User: The target is UPF0102 protein J4N83_03035 from a Chloroflexota bacterium: MTRSRKSLGAFGESYAVALLTRSGYRVLSRNVRLTSGEIDIVARDGETLVFVEVRTRQSDRFGSPEESVTRAKAQRLIDLGHEYVQAHDVTSEEWRIDVVALEVDRKGNVTRADLIKSAVG

The starting binder is a nanobody: QVQLQESGGGLVQAGGSLRLSCAGSGRTDDISIMAWFRQAPGKEREFVSSIVPSNGFKVYRDSVKGRFTIARDNAANAVYLQMNSLKPEDTAVYYCAAVLVTTLKQYWGQGTQVTVSS

The predicted pose of the binder on its target:
């Protein structure tokens, strides 16, 4: 998972940064490696610390980009958030987990891009 | 509106090098991402590398890290992909792409062929 970068995922992450910036977020870090895994993007939305999971799907007809994060994946993201705030001594700060859901066609065009605030937790 | 033109493709032996260029025209000051993709016959188009013009942040697919370098021209109208230690697996049509700041709309070049012989 942590070094497994699909061609689509790497571009999707850069696209997500552009989307978040346009949406008023201040992006702090990307690909933050922690003991229990990796956080795709760490950002601020105003004063709130936001951990952003980027999901990229190829536009193959069935299923949507906002297909929910599995319960196991959701718990992993929550655990990563707790690990991050502990490691950076910011446990008293408000934080949340957002999802950027992208659909990409076979030519690499992003055909749908959704920022889903508080998508986990 | 952005127009992109790739150049620098060609035939090269394995282990050799090529430098691709992507020249942009139009509203190039509104670009948030410049990227290279590639597509081999019978395969899906895949991301290769990108650069964010405003801060120089670069991303590479794992299979090209250490061999390929993306860089931006000082004039800010062109992006380059220096490809070293080329392998037959790198054979593909290489496409330049740009993503705009204001709309996130994507623009593509016409592609340039890279062929790596063994």
């Amino acid at each position: 998972m942590t070094r497994s970068r699909k061609s689509l995922g790497a571009f999707g992450e850069s696209y997500a940064v552009a989307l978040l910036t346009r949406s008023g977020y201040r992006v702090l870090s990307r690909n933050v490696r922690l003991t229990s895994g990796e956080i795709d993007i760490v950002a601020r939305d105003g004063e709130t610390l936001v951990f952003v999971e980027v999901r990229t799907r190829q536009s193959d007809r069935f299923g949507s980009p906002e297909e929910s994060v599995t319960r196991a994946k959701a718990q992993r993201l929550i655990d990563l958030g707790h690990e991050y705030v502990q490691a950076h001594d910011v446990t008293s700060e408000e934080w949340r987990i957002d999802v950027v859901a992208l659909e990409v066609d076979r030519k690499g065009n992003v055909t749908r891009a959704d920022l889903i605030k508080s998508a986990v937790g | 509106q952005v127009q992109l033109q790739e150049s620098g493709g060609g035939l090269v032996q394995a282990g050799g090098s090529l430098r691709l260029s992507c020249a942009g025209s139009g509203r190039t000051d509104d670009i948030s991402i410049m990227a290279w993709f590639r597509q081999a016959p019978g395969k899906e188009r895949e991301f290769v590398s990108s650069i964010v013009p405003s801060n120089g942040f670069k991303v590479y697919r794992d299979s090209v890290k250490g061999r390929f370098t993306i860089a931006r021209d000082n004039a800010a109208n062109a992006v380059y992909l220096q490809m070293n230690s080329l392998k037959p697996e790198d054979t593909a049509v290489y496409y330049c792409a740009a993503v705009l700041v204001t709309t996130l709309k994507q623009y593509w070049g016409q592609g340039t062929q890279v062929t790596v012989s063994s």

Where do they meet?

Model: Along the target's helical stretch from Ser7 to Arg22 and its loop from Lys107 to Val110. Binder framework residues Phe37 and Phe47 lie against target Phe11, while CDR3 reaches both helix and loop. Numbering is sequential along each chain, with no antibody scheme. All structures and binding effects here are computed, and none is measured.

User: Call the best design so far the template. The first step is F57I with T102Y. In the binder, CDR2's Phe57 rests on target Arg30, and CDR3's Thr102 has a backbone hydrogen bond to target Arg22. Do these mutations affect binding?

Model: They don't appear to: predicted binding is about level, and the template stays. Ile57 only grazes target Arg30, suggesting that this packing matters little. Tyr102 keeps the backbone bond, which needs no particular side chain.

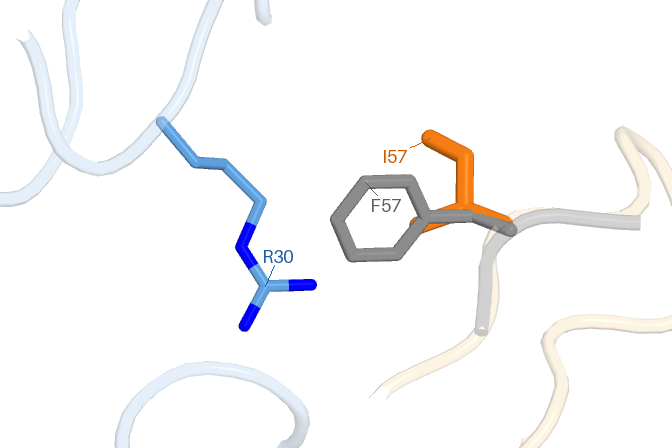
F57I beside target Arg30, with the old side chain gray, the new one orange and target residues blue. Here and below, any dashes link polar atoms that lie close in one sampled model; only those that persist from model to model count as bonds in the text.

User: Next come S50Q and L104P. CDR2's Ser50 grazes target Ser14; CDR3's Leu104 contacts target Tyr15, Ala18, Leu19 and Arg22, with a backbone hydrogen bond to that tyrosine. Would this bind any differently?

Model: Yes, far more weakly in the prediction, so both are dropped. The pose shifts: Gln50 hydrogen-bonds to target Ser14, but Pro104 leaves the helix for target Val110. Proline lacks a backbone NH and may distort CDR3, though either mutation could be responsible.

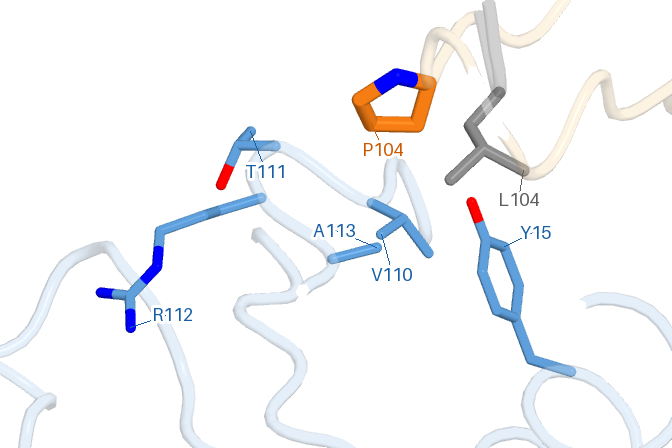
L104P near target Tyr15 and Val110 to Ala113, with the old binder laid onto the new pose.

User: What is the expected effect of F57V alone, shrinking the binder side chain against target Arg30?

Model: Essentially none is expected, and the template stands. Like isoleucine, valine hardly reaches target Arg30, so the aromatic ring seems dispensable.

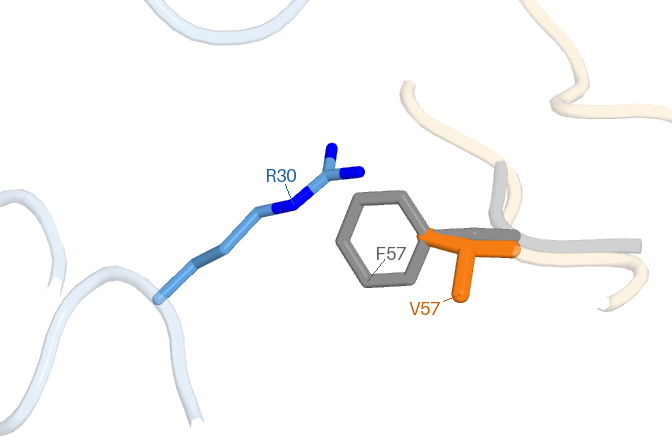
F57V beside target Arg30.

User: I33G removes a CDR1 side chain that leans on target Ser14. Weaker or stronger?

Model: Stronger, by prediction, and this becomes the template. Gly33 only skims target Phe11 and Ser14, but the pose shifts and binder Ser32 gains packing and hydrogen bonds with that serine. Removing bulk plausibly lets these form, outweighing the loss of binder Leu104's backbone bond to target Tyr15.

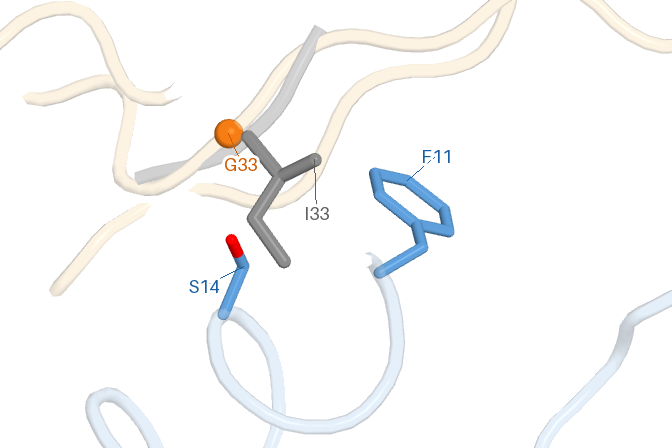
I33G near target Phe11 and Ser14, with the old binder laid onto the new pose.

User: CDR3's Gln106 contacts target Tyr15, Asn109 and Val110, and hydrogen-bonds to the target backbone at Gly108 and Val110. How does predicted affinity change with Q106N?

Model: Predicted affinity falls, so glutamine stays. Asn106 keeps only the bond to target Gly108. It offers the same amide on a shorter stalk, probably too short in this pose.

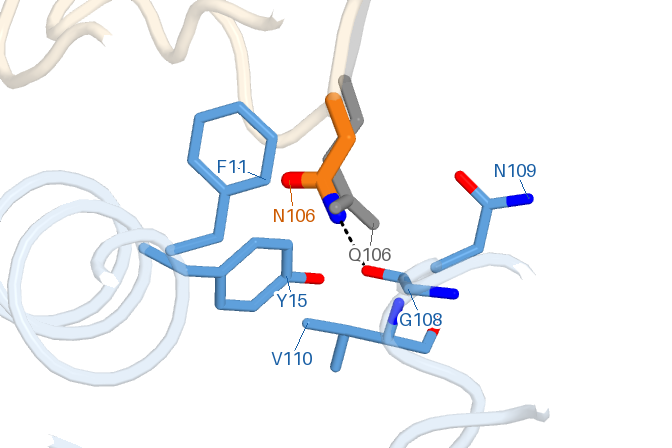
Q106N among target Phe11, Tyr15 and Gly108 to Val110.

User: CDR1's Ser32 hydrogen-bonds to target Ser14 and Arg30. Tell me whether S32Q affects binding.

Model: It seems to: predicted binding weakens sharply, and serine stays. Gln32 lies against target Ser14 and Val17 without those bonds. The longer side chain probably cannot reproduce serine's close polar fit.

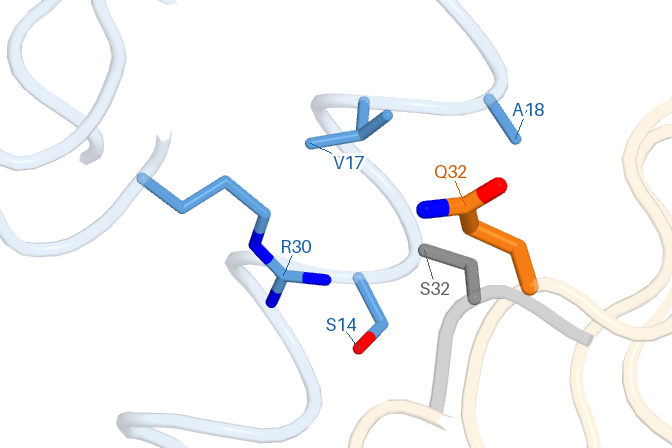
S32Q among target Ser14, Val17, Ala18 and Arg30.

User: Would S32Y, replacing that same hydrogen-bonding binder serine, bind differently from the template?

Model: Yes, far more weakly by prediction, and it is discarded. No reliable pose emerges, so its contacts are unknown. Tyrosine keeps a hydroxyl, but on a ring that may be too large here.

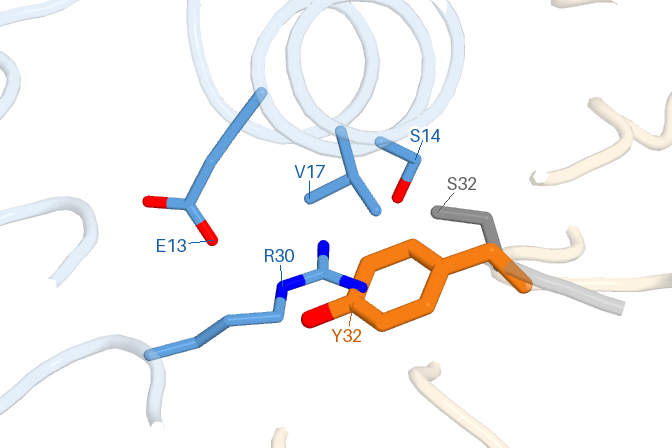
S32Y laid onto the earlier pose, near target Glu13, Ser14, Val17 and Arg30.

User: CDR1's Ala35 sits against target Phe11, and binder Ser50 brushes target Ala10 and Phe11. What should A35L with S50Q do?

Model: The pair is expected to diminish binding greatly, so the template holds. The binder cannot be placed with confidence. Two larger side chains may crowd target Phe11, but their effects cannot be separated.

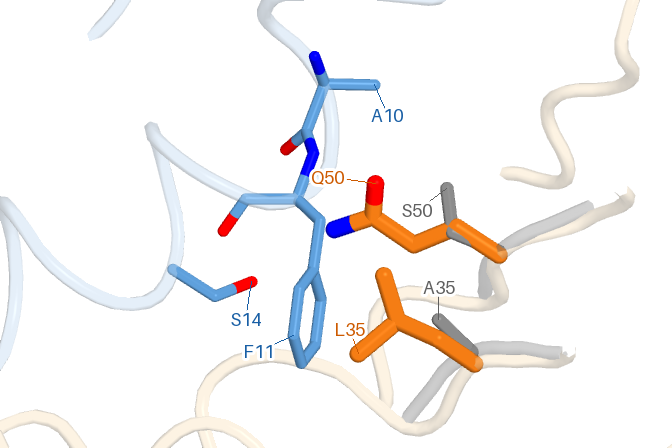
S50Q and A35L laid onto the earlier pose, near target Ala10, Phe11 and Ser14.

User: S32I replaces the binder serine bonded to target Ser14 and Arg30, and V99P a CDR3 valine touching target Phe11 and Ser14. Together, weaker or stronger?

Model: Weaker, as modelled, and neither is kept. In a shifted pose, Ile32 meets target Ala18 and Arg22, and Pro99 meets target Tyr15. Losing serine's hydrogen bonds may again contribute, as may proline's constraint on the backbone.

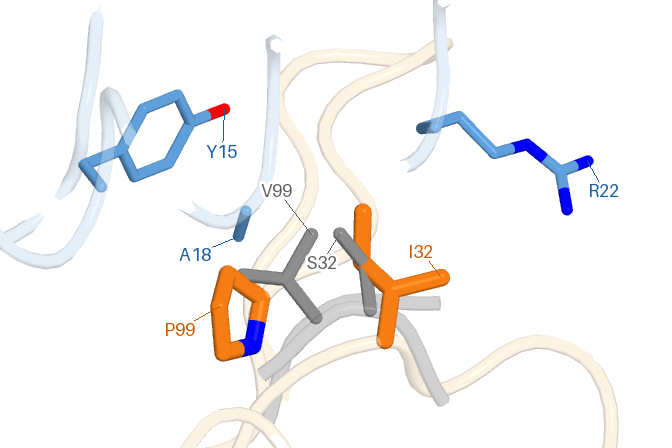
S32I and V99P near target Tyr15, Ala18 and Arg22, with the old binder laid onto the new pose.

User: Binder Phe57 now touches target Asn31, while binder Leu104 covers target Tyr15, Ala18, Leu19 and Arg22. Describe the change with F57Y and L104V.

Model: Predicted affinity rises, and both enter the template. Each keeps its partners. Binder Ser32 gains contact with target Val17 but loses a hydrogen bond to target Arg30, and binder Val101 reaches target Ala18. The smaller valine may let its neighbours settle against the helix, though neither mutation can be credited alone.

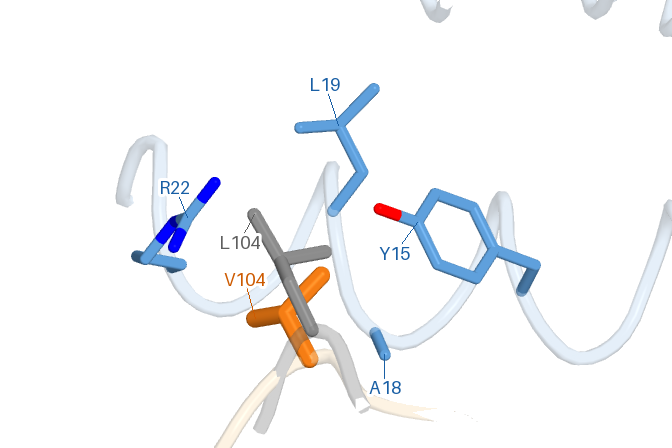
L104V against target Tyr15, Ala18, Leu19 and Arg22.

User: Binder Gly33 skims target Phe11 and Ser14, and binder Val99 contacts both, plus target Tyr15. Does G33V with V99F affect binding?

Model: It seems to: predicted binding improves, giving a new template. The pose shifts, and Phe99 spans target Phe11, Tyr15 and Val110, while Val33 only brushes the helix. Binder Asp30 and Ile31 gain backbone hydrogen bonds to target Arg22, as binder Ser32 lets go of target Ser14. An aromatic ring plausibly suits that hydrophobic patch, but this step does not isolate it.

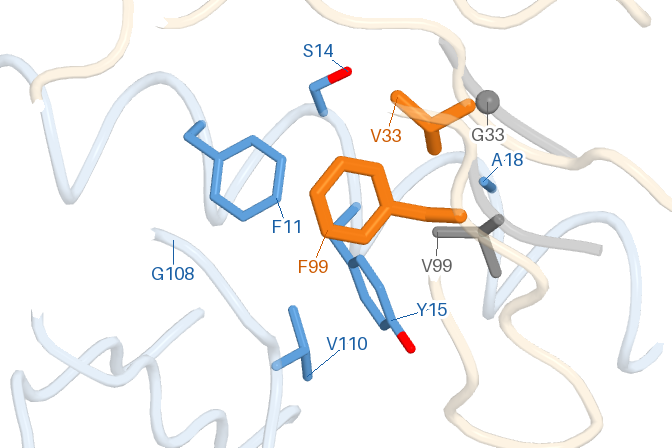
V99F and G33V near target Phe11, Ser14, Tyr15, Ala18 and Val110, with the old binder laid onto the new pose.

User: CDR2's Asn55 hardly reaches target Val17 and Thr21, and binder Thr102 rests on target Arg22. Would N55Q with T102Q bind any differently?

Model: No, essentially no differently in the prediction, so neither is adopted. Gln55 settles against target Val17, and Gln102 stays on target Arg22. The extra contact seems to be worth little.

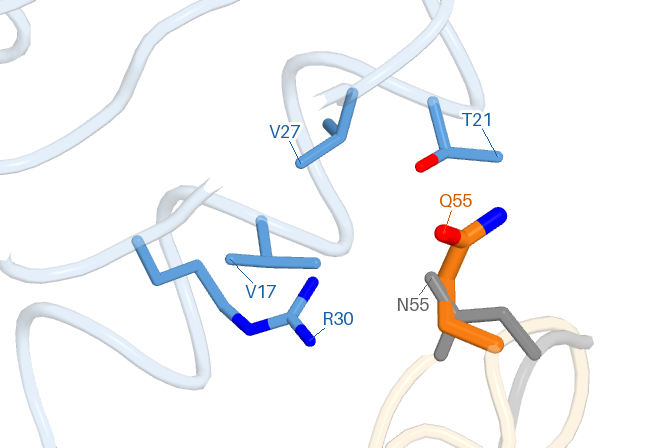
N55Q near target Val17, Thr21, Val27 and Arg30.

User: CDR1's Asp29 grazes target Arg22, and binder Tyr57 lies on target Ser14, Val17 and Arg30. What is expected from D29Y with Y57W?

Model: No real effect is expected, and the template stays. Tyr29 remains peripheral. Trp57 spreads over target Val17 and Val27 to Arg30, and binder Lys58 gains a backbone hydrogen bond to that arginine. The contacts don't explain why this brings no gain.

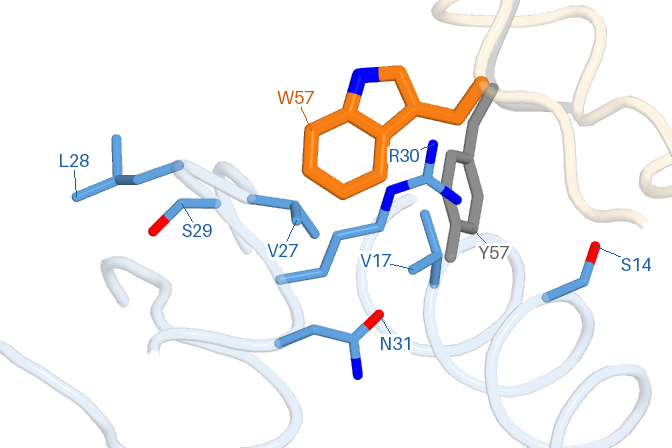
Y57W near target Ser14, Val17 and Val27 to Asn31.

User: Binder Ser50 now hydrogen-bonds to target Ser14, which binder Tyr57 also touches. Weaker or stronger with S50K and Y57F?

Model: Much weaker by prediction, with no dependable pose, and both are dropped. Phenylalanine served at binder position 57 earlier, so suspicion falls on Lys50, which may force a long, charged side chain into a tight space.

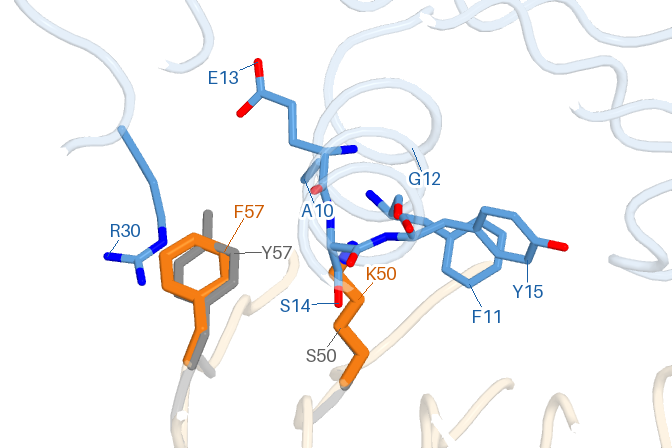
Y57F and S50K laid onto the earlier pose, near target Ala10 to Tyr15 and Arg30.

User: Y57L removes the binder's ring from target Ser14, Val17 and Arg30. What happens to predicted affinity?

Model: Predicted affinity holds steady, and tyrosine stays. Leu57 still contacts target Val17 and Arg30, while binder Val52 picks up target Ser14. Position 57 again looks tolerant.

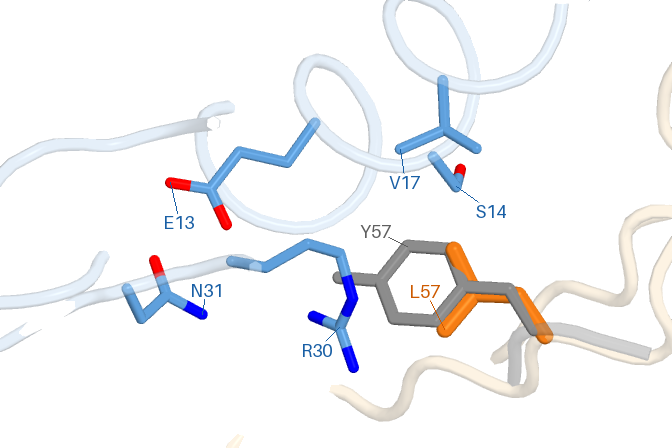
Y57L near target Glu13, Ser14, Val17, Arg30 and Asn31.

User: Binder Ser50 bonds to target Ser14; binder Gln106 touches target Asn109 and Val110 and hydrogen-bonds to the latter's backbone. Tell me whether S50H with Q106L matters.

Model: It seems to: predicted binding weakens greatly, and the template is unchanged. There is no trustworthy pose to inspect. Histidine may crowd the target helix, and leucine's side chain cannot hydrogen-bond, so either could be costly.

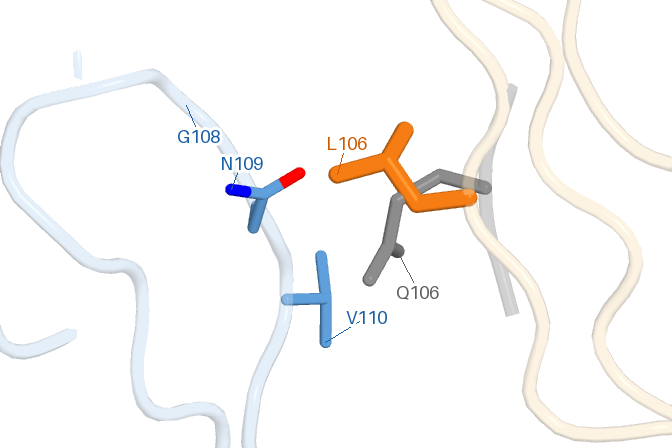
Q106L laid onto the earlier pose, beside target Gly108, Asn109 and Val110.

User: Would Q106N on the present template, shortening the binder glutamine at target Asn109 and Val110, change binding?

Model: No, predicted binding is essentially the same, and glutamine stays. Asn106 keeps both contacts and the backbone bond, though binder Val104 loses target Ala113. Unlike the earlier pose, this one apparently puts target Val110 within the shorter amide's reach.

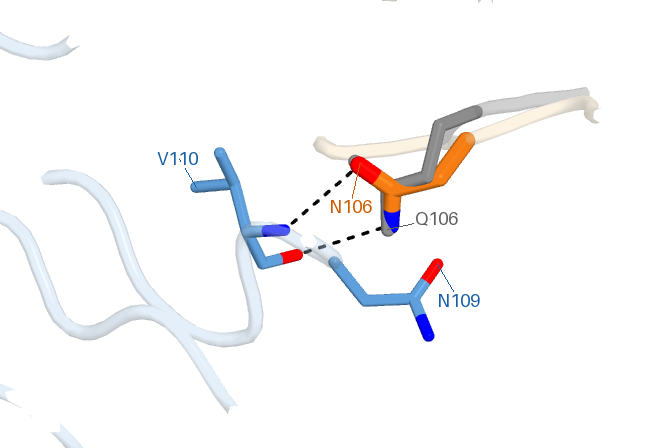
Q106N beside target Asn109 and Val110.

User: CDR1's Asp30 has a backbone hydrogen bond to target Arg22. What is the expected effect of D30L together with that same Q106N?

Model: Essentially none is expected, so neither is carried forward. Asn106 behaves as in the previous step, and Leu30 preserves the backbone bond. Aspartate's charge thus seems unnecessary, even beside an arginine.

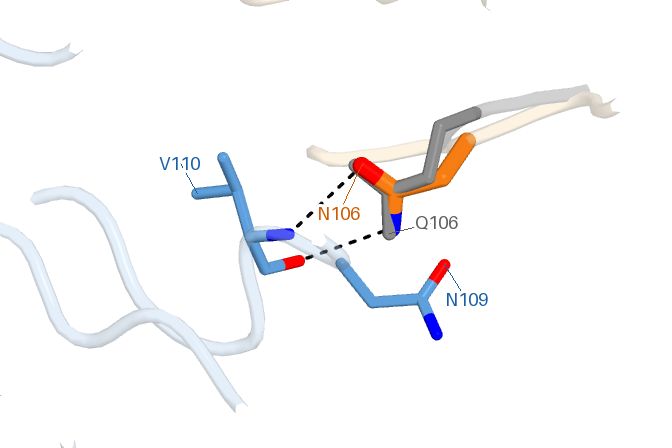
Q106N, here paired with D30L, beside target Asn109 and Val110.

User: Binder Phe99 nestles against target Phe11, Tyr15 and Val110. Weaker or stronger with F99Y?

Model: Neither, as predicted, and phenylalanine stays. Tyr99 keeps the packing and adds a hydrogen bond to the backbone of target Gly108. That bond may merely repay the cost of taking the hydroxyl out of water.

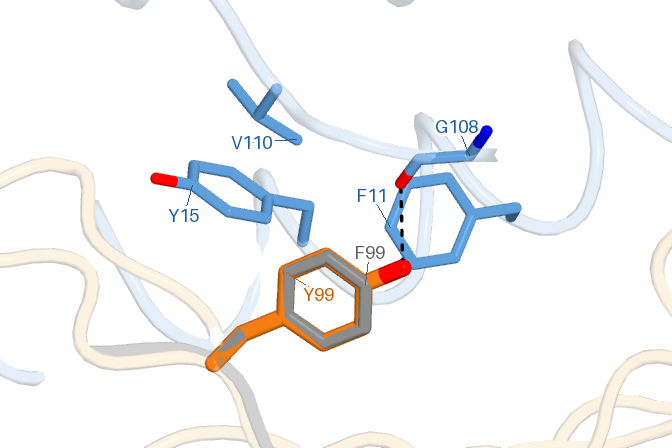
F99Y among target Phe11, Tyr15, Gly108 and Val110.

User: Which design comes out best overall?

Model: The template carrying I33V (by way of glycine), F57Y, V99F and L104V: QVQLQESGGGLVQAGGSLRLSCAGSGRTDDISVMAWFRQAPGKEREFVSSIVPSNGYKVYRDSVKGRFTIARDNAANAVYLQMNSLKPEDTAVYYCAAFLVTTVKQYWGQGTQVTVSS

Its predicted binding is far better than the starting design's, and its interface is modelled with confidence.

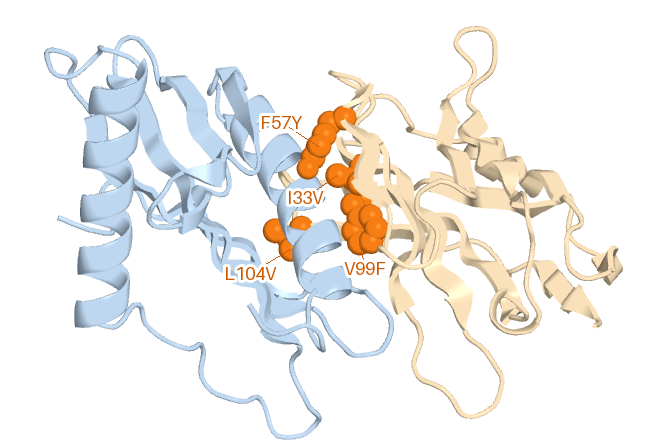
The whole final complex, with the target pale blue, the binder pale orange and side chains that differ from the start as orange spheres.

User: So what does this target want from a binder?

Model: The predictions favor hydrophobic cover for its helix and neighbouring loop. An aromatic at binder position 99, phenylalanine or tyrosine, bridges target Phe11, Tyr15 and Val110. Binder Phe37 and Phe47 also meet target Phe11, and binder Val101 covers target Tyr15, Ala18 and Leu19, though these three are never varied. A compact valine at binder position 104 sits on target Val110 and Ala113.

They also favor well-placed polar groups: a small serine at binder position 50 for target Ser14, an amide at 106 for the backbone of target Val110, and CDR1 backbone bonds to target Arg22. Binder position 57 accepts various aliphatic or aromatic side chains, and the mutations at 29, 30, 55 and 102 make little predicted difference.

The predictions argue against enlarging binder Ser50, since every such variant fares far worse, although each carries a second mutation. Proline at 99 or 104 and leucine at 35 or 106 are suspect with the same caveat. Larger replacements for binder Ser32 fare poorly in the pose where it bonds to target Ser14. Such preferences can change when the pose moves, and added contacts alone do not ensure better predicted binding.